# Design review: a minibinder for an Eggerthellaceae VOC domain-containing protein

The target was a VOC domain-containing protein from Eggerthellaceae.

Target sequence: MYETIFNKWGPDQLSYTVKDIDAAVQEFYELFGAGPFLKMGPLHYESCTVRGEEADPEIVIALGMWGPMQVEFVQKTNDEAMLFDENGYGFNHVNVIVDNYDEAIAYLKEHGYEVGQEMHSSGKPIAYVDTMCGENIGHHIEIHEYNPVIDMTKKAREIWDGKSPWMDLQTVIAAMKES

Starting binder sequence: MVQEMMKKVKDMLVELMAKTENPDILKELADIQKLHGKVTRSAAKLNEEEQIGLAPNNYVMIYNLEELRKEIAAL

Co-folded model of the target and the binder:
Amino acid sequence: MYETIFNKWGPDQLSYTVKDIDAAVQEFYELFGAGPFLKMGPLHYESCTVRGEEADPEIVIALGMWGPMQVEFVQKTNDEAMLFDENGYGFNHVNVIVDNYDEAIAYLKEHGYEVGQEMHSSGKPIAYVDTMCGENIGHHIEIHEYNPVIDMTKKAREIWDGKSPWMDLQTVIAAMKES
Amino acid sequence: MVQEMMKKVKDMLVELMAKTENPDILKELADIQKLHGKVTRSAAKLNEEEQIGLAPNNYVMIYNLEELRKEIAAL
Repeated sequence: MYETIFNKWGPDQLSYTVKDIDAAVQEFYELFGAGPFLKMGPLHYESCTVRGEEADPEIVIALGMWGPMQVEFVQKTNDEAMLFDENGYGFNHVNVIVDNYDEAIAYLKEHGYEVGQEMHSSGKPIAYVDTMCGENIGHHIEIHEYNPVIDMTKKAREIWDGKSPWMDLQTVIAAMKES
Repeated sequence: MVQEMMKKVKDMLVELMAKTENPDILKELADIQKLHGKVTRSAAKLNEEEQIGLAPNNYVMIYNLEELRKEIAAL
């Protein structure tokens, strides 16, 4: 069997760049029963570079479960650069949680892909790797290591009554502390 | 909730920066301190309900600071 460093890692999130985050959440709730969504922001990174240039983007996001996959909607709220500016609205990237950021980035670079955007959040690195330029991929790949926000939507789905597309962050954080 | 979390982050930063001279850990603490400053400035522009949206930044900062506390203790 063919083995790569990515054989043990796979996508855990689909991310969409959107103009109206509330409308996107409502649509996925109504069409797919996705949710509940947790609205977060305004969010910043302690550092961000896009195509090698420093930026300080501010975003609002919504995260929710659609079946086994997390869905993220991202709405940029300032005029600072993000890599997704090049691609417009709609499906943008998949997220992959890795055990080792440096190994994952090195592997993708060795295969000819560049980091299009690099950020640090809470002392940890995050990258958008420009795999959209690949002939057969057609989306970026986000690379970062585990953090507890990753599991918030799974907890939210577990305690959800299904009556609203939204769930309050306080409720989910409290439930996660009890676990 | 968010104000309590922001205070906890600040207190942990002060504690851990005083407990280590390890340059890699100090770099991570400085990055967290920079994000905490941005979050604090954002919170100052928001009412109490709007500030709830900053809870995830604070939650992750606290989580990472607890991991760093363990790392410092292991040195």

All structures and effects on binding described here were computed, and none was measured.

## 1. Binder position 38

With glutamate in place of Lys38, predicted binding was sharply reduced. The lysine, in helix 2, had formed a salt bridge with target Asp56 and a hydrogen bond to the backbone of target Tyr45. The mutant could not be placed reliably, plausibly because it set one negative charge against another. The starting design remained the current lead.

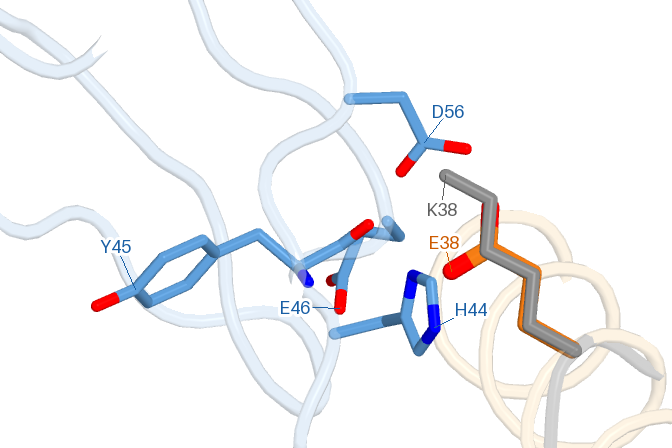
Glutamate in place of Lys38, laid onto the earlier pose near target Tyr45 and Asp56, with the old side chain gray, the new one orange and target residues blue. Dashes in these pictures mark polar contacts in a single prediction; only those that persist from model to model count as bonds in the text.

## 2. Binder position 60

Asparagine in place of Val60 greatly improved predicted binding, and this mutant became the current lead. Valine, in helix 3, had rested against target Asn147 and Pro148, whereas asparagine touched only Asn147. Binder Met1, Pro56 and Met61 gained contacts with target Ile173, Leu43 and Ser122, respectively. A polar side chain may have suited this partly polar site and let the helix settle differently.

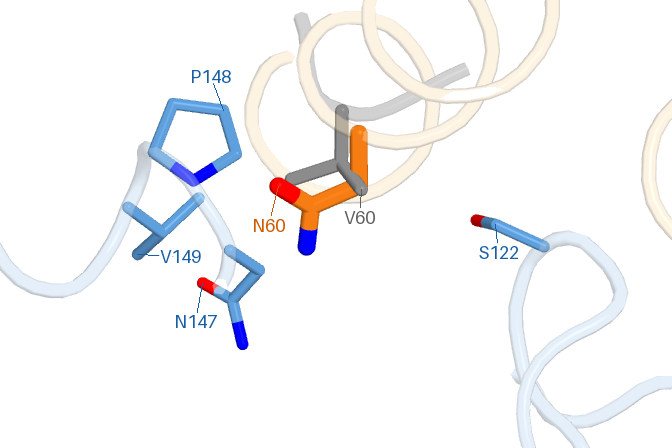
Asparagine in place of Val60, with target Ser122, Asn147 and Pro148.

## 3. Binder position 56

The mutant with alanine in place of Pro56 was predicted to bind better and took over as the current lead. Proline had touched target Met40, Leu43, Val149 and Leu169. Alanine kept only Met40, but binder Ala55 reached target Leu169 and binder Tyr59 reached target Ile173. Proline lacks the amide hydrogen needed for helical hydrogen bonding, so its removal may have relaxed helix 3.

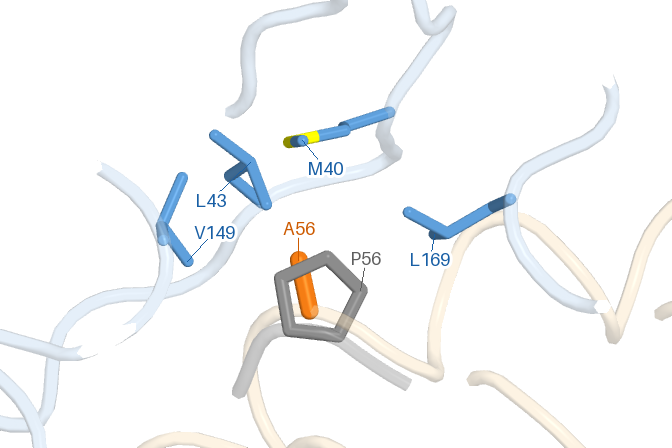
Alanine in place of Pro56, among target Met40, Leu43, Val149 and Leu169.

## 4. Binder position 64

Tyrosine in place of Asn64 reduced predicted binding severely and was dropped. The asparagine, in helix 3, had hydrogen-bonded to the backbone of target Ser122 and lain against target Lys124. No dependable binding arrangement emerged for the mutant, perhaps because the ring was too bulky to sit beside that loop.

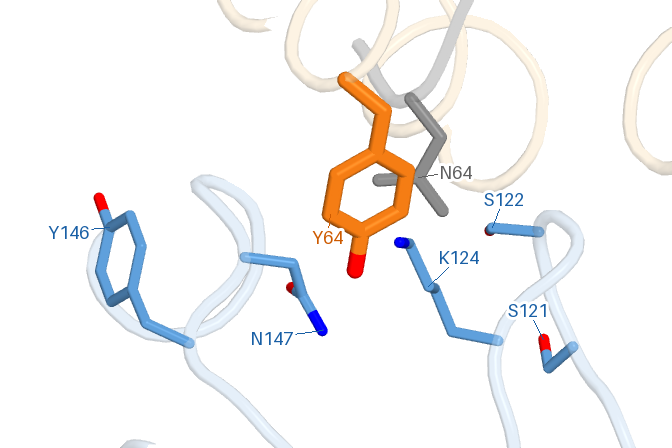
Tyrosine in place of Asn64, near target Ser122 and Lys124.

## 5. Binder position 32

With tyrosine in place of Ile32, the design was predicted to bind much worse, so the current lead stood. Isoleucine, in helix 2, had leaned on target Ser122, while tyrosine met target Gly123 and the binder shifted. Binder Asn57 and Asn60 gained hydrogen bonds to target Ser122, but binder Glu28 lost its salt bridge to target Lys124 and binder Asp31 left target Glu46. The larger ring probably pushed helix 2 out of position.

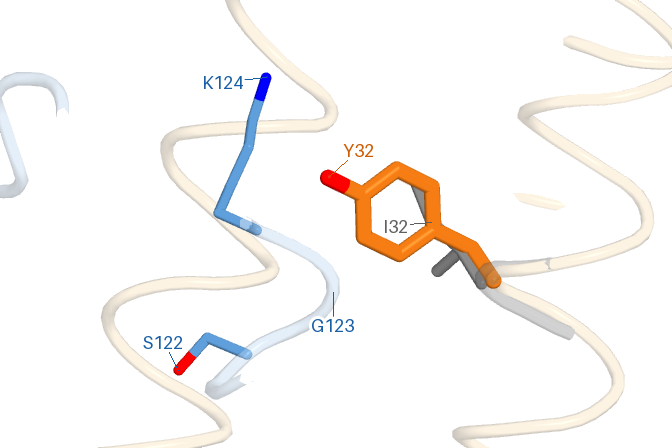
Tyrosine in place of Ile32, with the old binder laid onto the new pose beside target Ser122, Gly123 and Lys124.

## 6. Binder position 28

Predicted binding was heavily reduced by leucine in place of Glu28, and the mutation was discarded. The salt bridge from helix 2 to target Lys124 gave way to a simple contact with target Gly123. Binder Ile32 moved from target Ser122 to Glu46 and Gly123, and binder Asp31 lost touch with target Glu46. The charge pair seemed to help hold this helix in register.

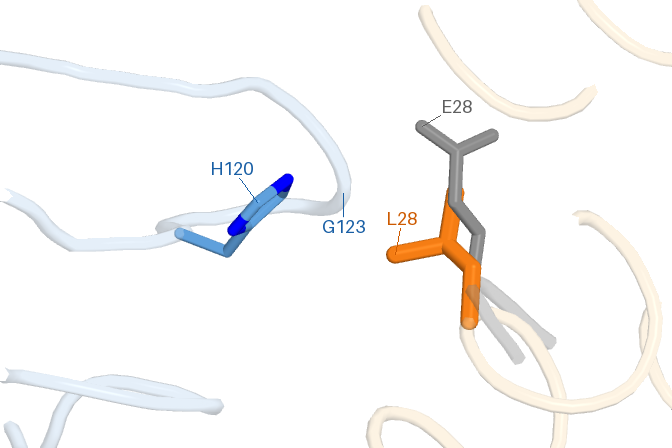
Leucine in place of Glu28, with the old binder laid onto the new pose near target His120 and Gly123.

## 7. Binder position 59

Asparagine in place of Tyr59 was predicted to bind far worse than the current lead and was not kept. From helix 3, the tyrosine ring had covered a hydrophobic patch formed by target Pro148, Met152 and Ile173. The mutant's placement was uncertain, and a short polar side chain presumably could not cover that surface.

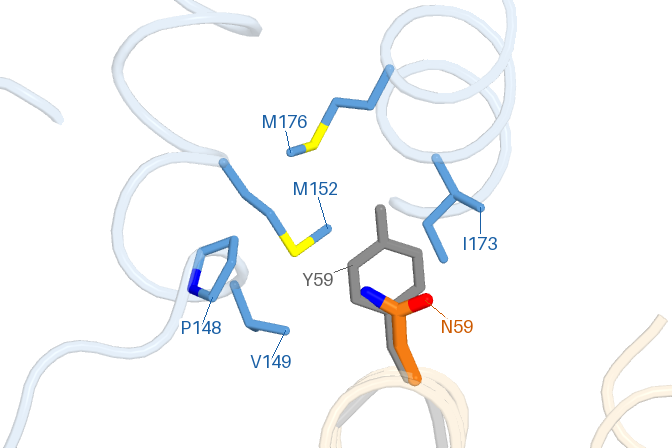
Asparagine in place of Tyr59, facing target Pro148, Met152 and Ile173.

## 8. Binder position 53

Tyrosine in place of Gly53 strongly reduced predicted binding, and glycine stayed. This helix 3 residue had made a backbone-to-backbone hydrogen bond with target Gly41. Tyrosine preserved it and added contacts with target Lys39, Met40 and Gly41. Binder Lys38 gained target His44, while binder Leu46 lost target Pro42. These contacts did not explain so large a loss, though crowding was a possible cause.

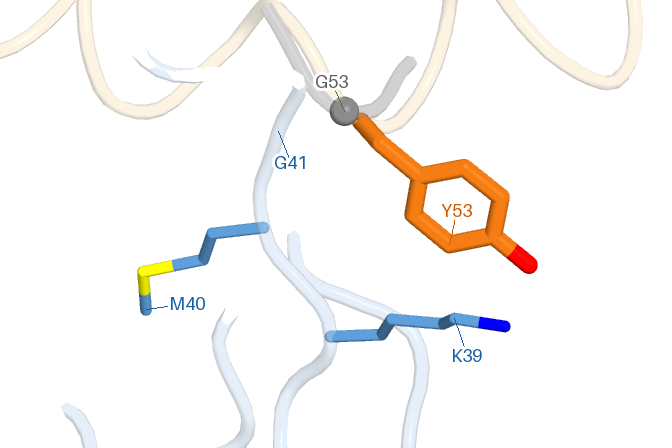
Tyrosine in place of Gly53, against target Lys39, Met40 and Gly41.

## 9. Binder position 53

Alanine in place of Gly53 was predicted to bind much worse and was set aside. Where glycine had bonded to the backbone of target Gly41, the mutant yielded no trustworthy arrangement. Since both a methyl group and a ring were costly, the close approach of the backbones probably left little room for any side chain.

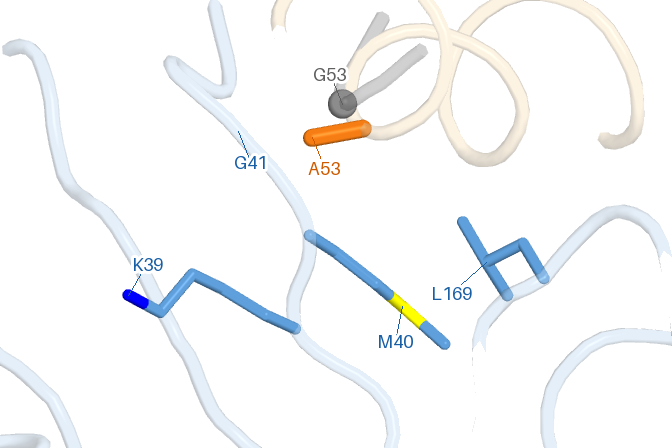
Alanine in place of Gly53, near target Met40 and Gly41.

## 10. Binder position 57

With glutamine in place of Asn57, predicted binding was improved, making this the current lead. Both helix 3 residues touched target Leu43 and hydrogen-bonded to the backbone of target His44, but glutamine also lay against His44. Binder Lys38 gained contact with that histidine, while binder Leu46 lost target Pro42. The extra methylene apparently gave a closer fit along the loop.

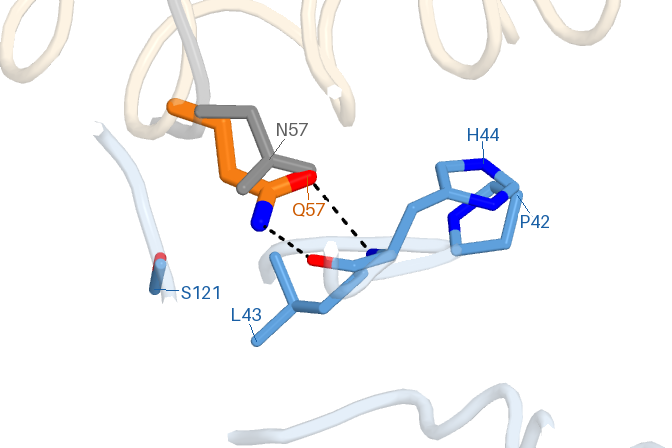
Glutamine in place of Asn57, beside target Leu43 and His44.

## 11. Binder position 57

Aspartate in place of Gln57 reduced predicted binding, so glutamine was retained. The hydrogen bond to the backbone of target His44 survived, but the packing against target Leu43 and His44 did not. The shorter, charged side chain seemed unable to fill the same space.

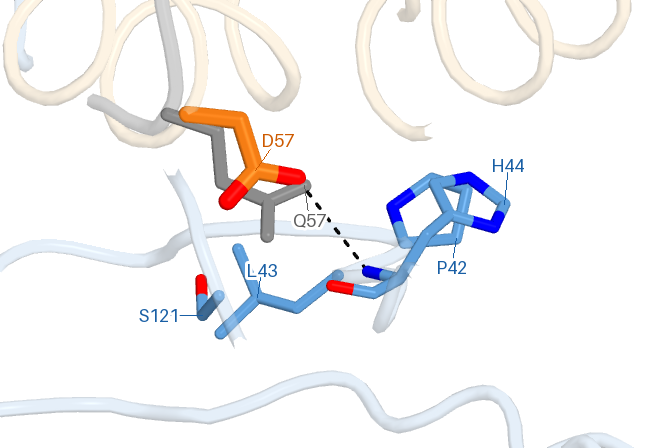
Aspartate in place of Gln57, beside target Leu43 and His44.

## 12. Binder positions 31, 59 and 64

This mutant combined glycine in place of Asp31, glutamate in place of Tyr59 and serine in place of Asn64. It was predicted to bind worse, and none of the mutations was carried forward.

In helix 2, Gly31 removed a like-charge pairing with target Glu46 but hardly reached that residue. Glu59 kept target Met152 and formed a salt bridge with target Lys177, giving up Pro148 and Ile173. Ser64 kept the hydrogen bond to the backbone of target Ser122 but no longer touched Lys124. The salt bridge between binder Glu28 and target Lys124 also disappeared. Lost hydrophobic cover may have contributed, but no single mutation could be blamed.

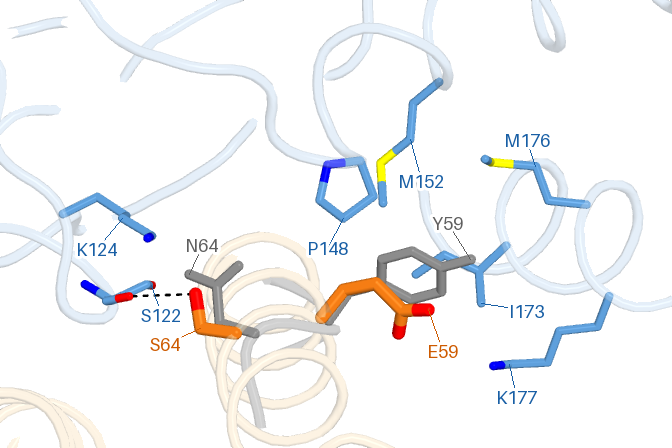
Glutamate in place of Tyr59 and serine in place of Asn64, with target Ser122, Lys124, Pro148, Met152, Ile173 and Lys177.

## 13. Binder positions 31, 56 and 60

Histidine in place of Asp31, tryptophan in place of Ala56 and tryptophan in place of Asn60 together improved predicted binding. All three passed into the current lead.

His31 replaced the like-charge pairing with a hydrogen bond to target Glu46, and also touched target His120 and Gly123. Where alanine had met only target Met40, Trp56 spread over Asn147, Pro148, Val149 and Met152 as well. Trp60 extended from target Asn147 to Ser122, Lys124 and Pro148, and hydrogen-bonded to target Ser121, including its backbone. Binder Leu46 regained target Pro42, although binder Met1 lost target Ile173 and binder Tyr63 lost target Tyr146. The large rings plausibly filled unused space, but this mutant alone could not apportion the credit.

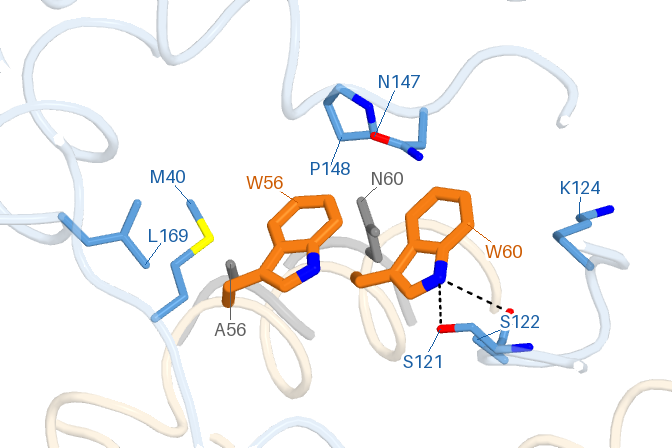
Tryptophans in place of Ala56 and Asn60, among target Met40, Ser121, Ser122, Asn147 and Pro148.

## 14. Binder position 31

Serine in place of His31 left predicted binding essentially unchanged, and the current lead kept histidine. Serine still touched and hydrogen-bonded to target Glu46 but did not reach target His120 or Gly123. Those additional contacts therefore appeared dispensable.

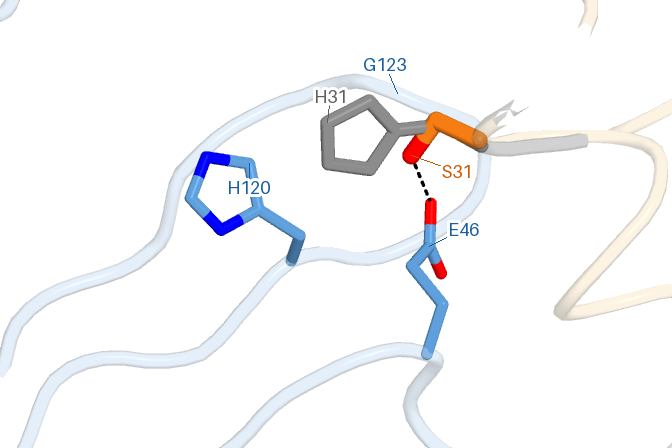
Serine in place of His31, near target Glu46, His120 and Gly123.

## 15. Binder position 60

The mutant with phenylalanine in place of Trp60 was predicted to bind far worse and went no further. Lacking the indole NH, phenylalanine made no hydrogen bond to target Ser121 and lay instead against target Met40, Pro148 and Val149. Binder Trp56 moved away from target Asn147 toward Leu38, Lys39 and Leu169, and binder His31 lost its hydrogen bond to target Glu46. Together with asparagine's earlier advantage over valine, this suggested that the site preferred a side chain with a polar group.

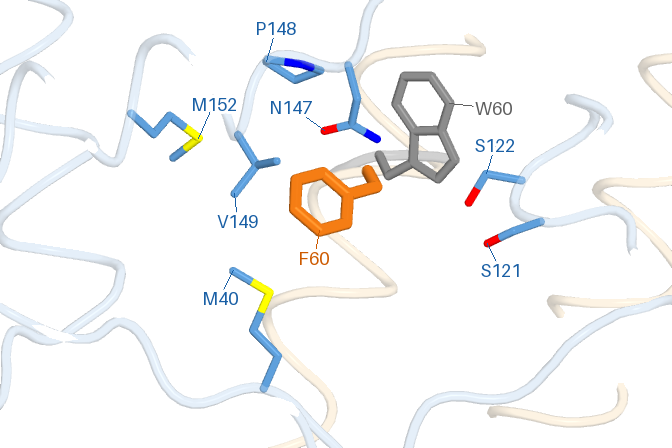
Phenylalanine in place of Trp60, with target Met40, Ser121, Pro148 and Val149.

## 16. Binder position 57

Predicted binding was greatly reduced with asparagine in place of Gln57, so glutamine remained. Asparagine kept target Leu43 and the hydrogen bond to the backbone of target His44, but stopped packing against His44. Binder Leu35 lost target Ser121, while binder Lys38 and Trp56 gained target Glu46 and Leu43, respectively. This reversal isolated glutamine's value alongside the tryptophans and again pointed to side-chain length.

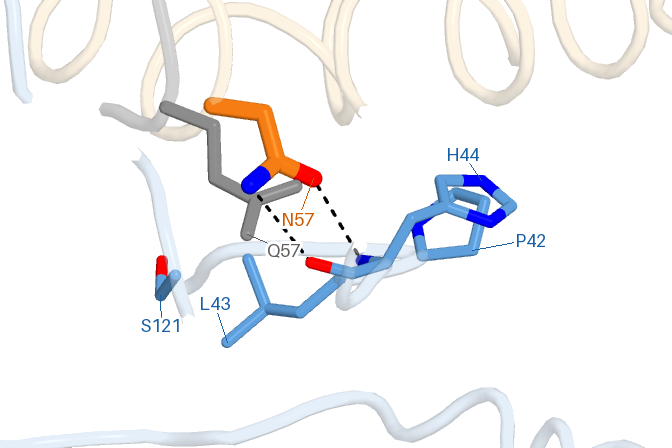
Asparagine in place of Gln57, beside target Leu43 and His44.

## 17. Binder position 55

With glutamate in place of Ala55, predicted binding was steeply reduced, and the current lead was retained. Alanine, in helix 3, had only grazed target Leu169, and glutamate did little more against Leu169 and Gln170. Binder Trp56 traded target Asn147 for Leu169, binder His31 lost its hydrogen bond to target Glu46, and binder Leu35 lost target Ser121. The local contacts did not account for the result, though these wider changes hinted at a disturbed fit.

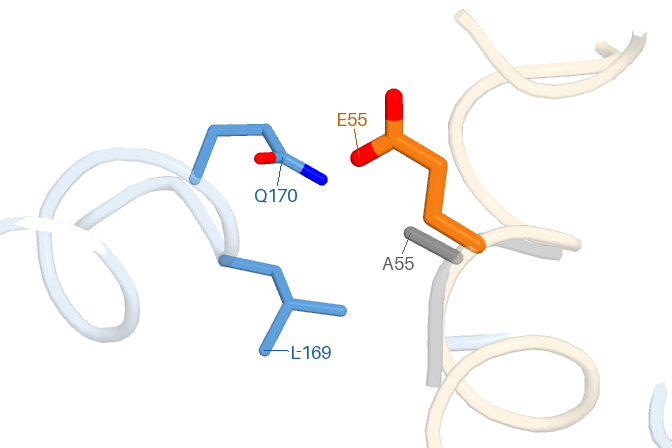
Glutamate in place of Ala55, near target Leu169 and Gln170.

## The final design

Mutant 13 was the best design overall. It differed from the start by His31, Trp56, Gln57 and Trp60, had a confidently modelled interface, and was predicted to bind far better.

Final binder sequence: MVQEMMKKVKDMLVELMAKTENPDILKELAHIQKLHGKVTRSAAKLNEEEQIGLAWQNYWMIYNLEELRKEIAAL

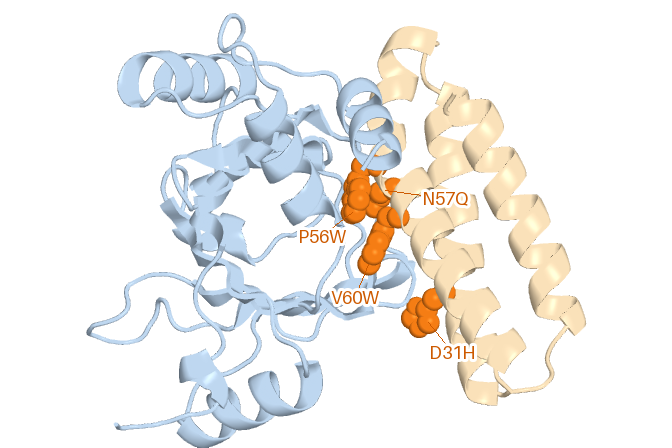
The final complex, with the target pale blue, the binder pale orange and the side chains that differ from the start shown as orange spheres.

## What the predictions favored

On binder helix 2, the predictions favored complementary charges, with Glu28 facing target Lys124 and Lys38 facing target Asp56. Histidine and serine served about equally at binder position 31, each hydrogen-bonding to target Glu46. At position 32, isoleucine suited target Ser122 much better than tyrosine did.

On binder helix 3, they favored Gly53 for the backbone approach to target Gly41, and the long, neutral Gln57 along target Leu43 and His44. Binder Tyr59 covered target Pro148, Met152 and Ile173, and binder Trp60 combined bulk with hydrogen bonding to target Ser121. Binder Trp56 filled the surface around target Met40 and Val149, although its contribution was never isolated. The compact, polar binder Asn64 suited target Ser122.

The binder changes to avoid were breaking either salt bridge, adding a side chain at position 53, and placing tyrosine at 32 or 64. Glutamate at 55, proline at 56, shorter side chains at 57, a small polar residue at 59 and a purely hydrophobic one at 60 were also disfavored in the predictions.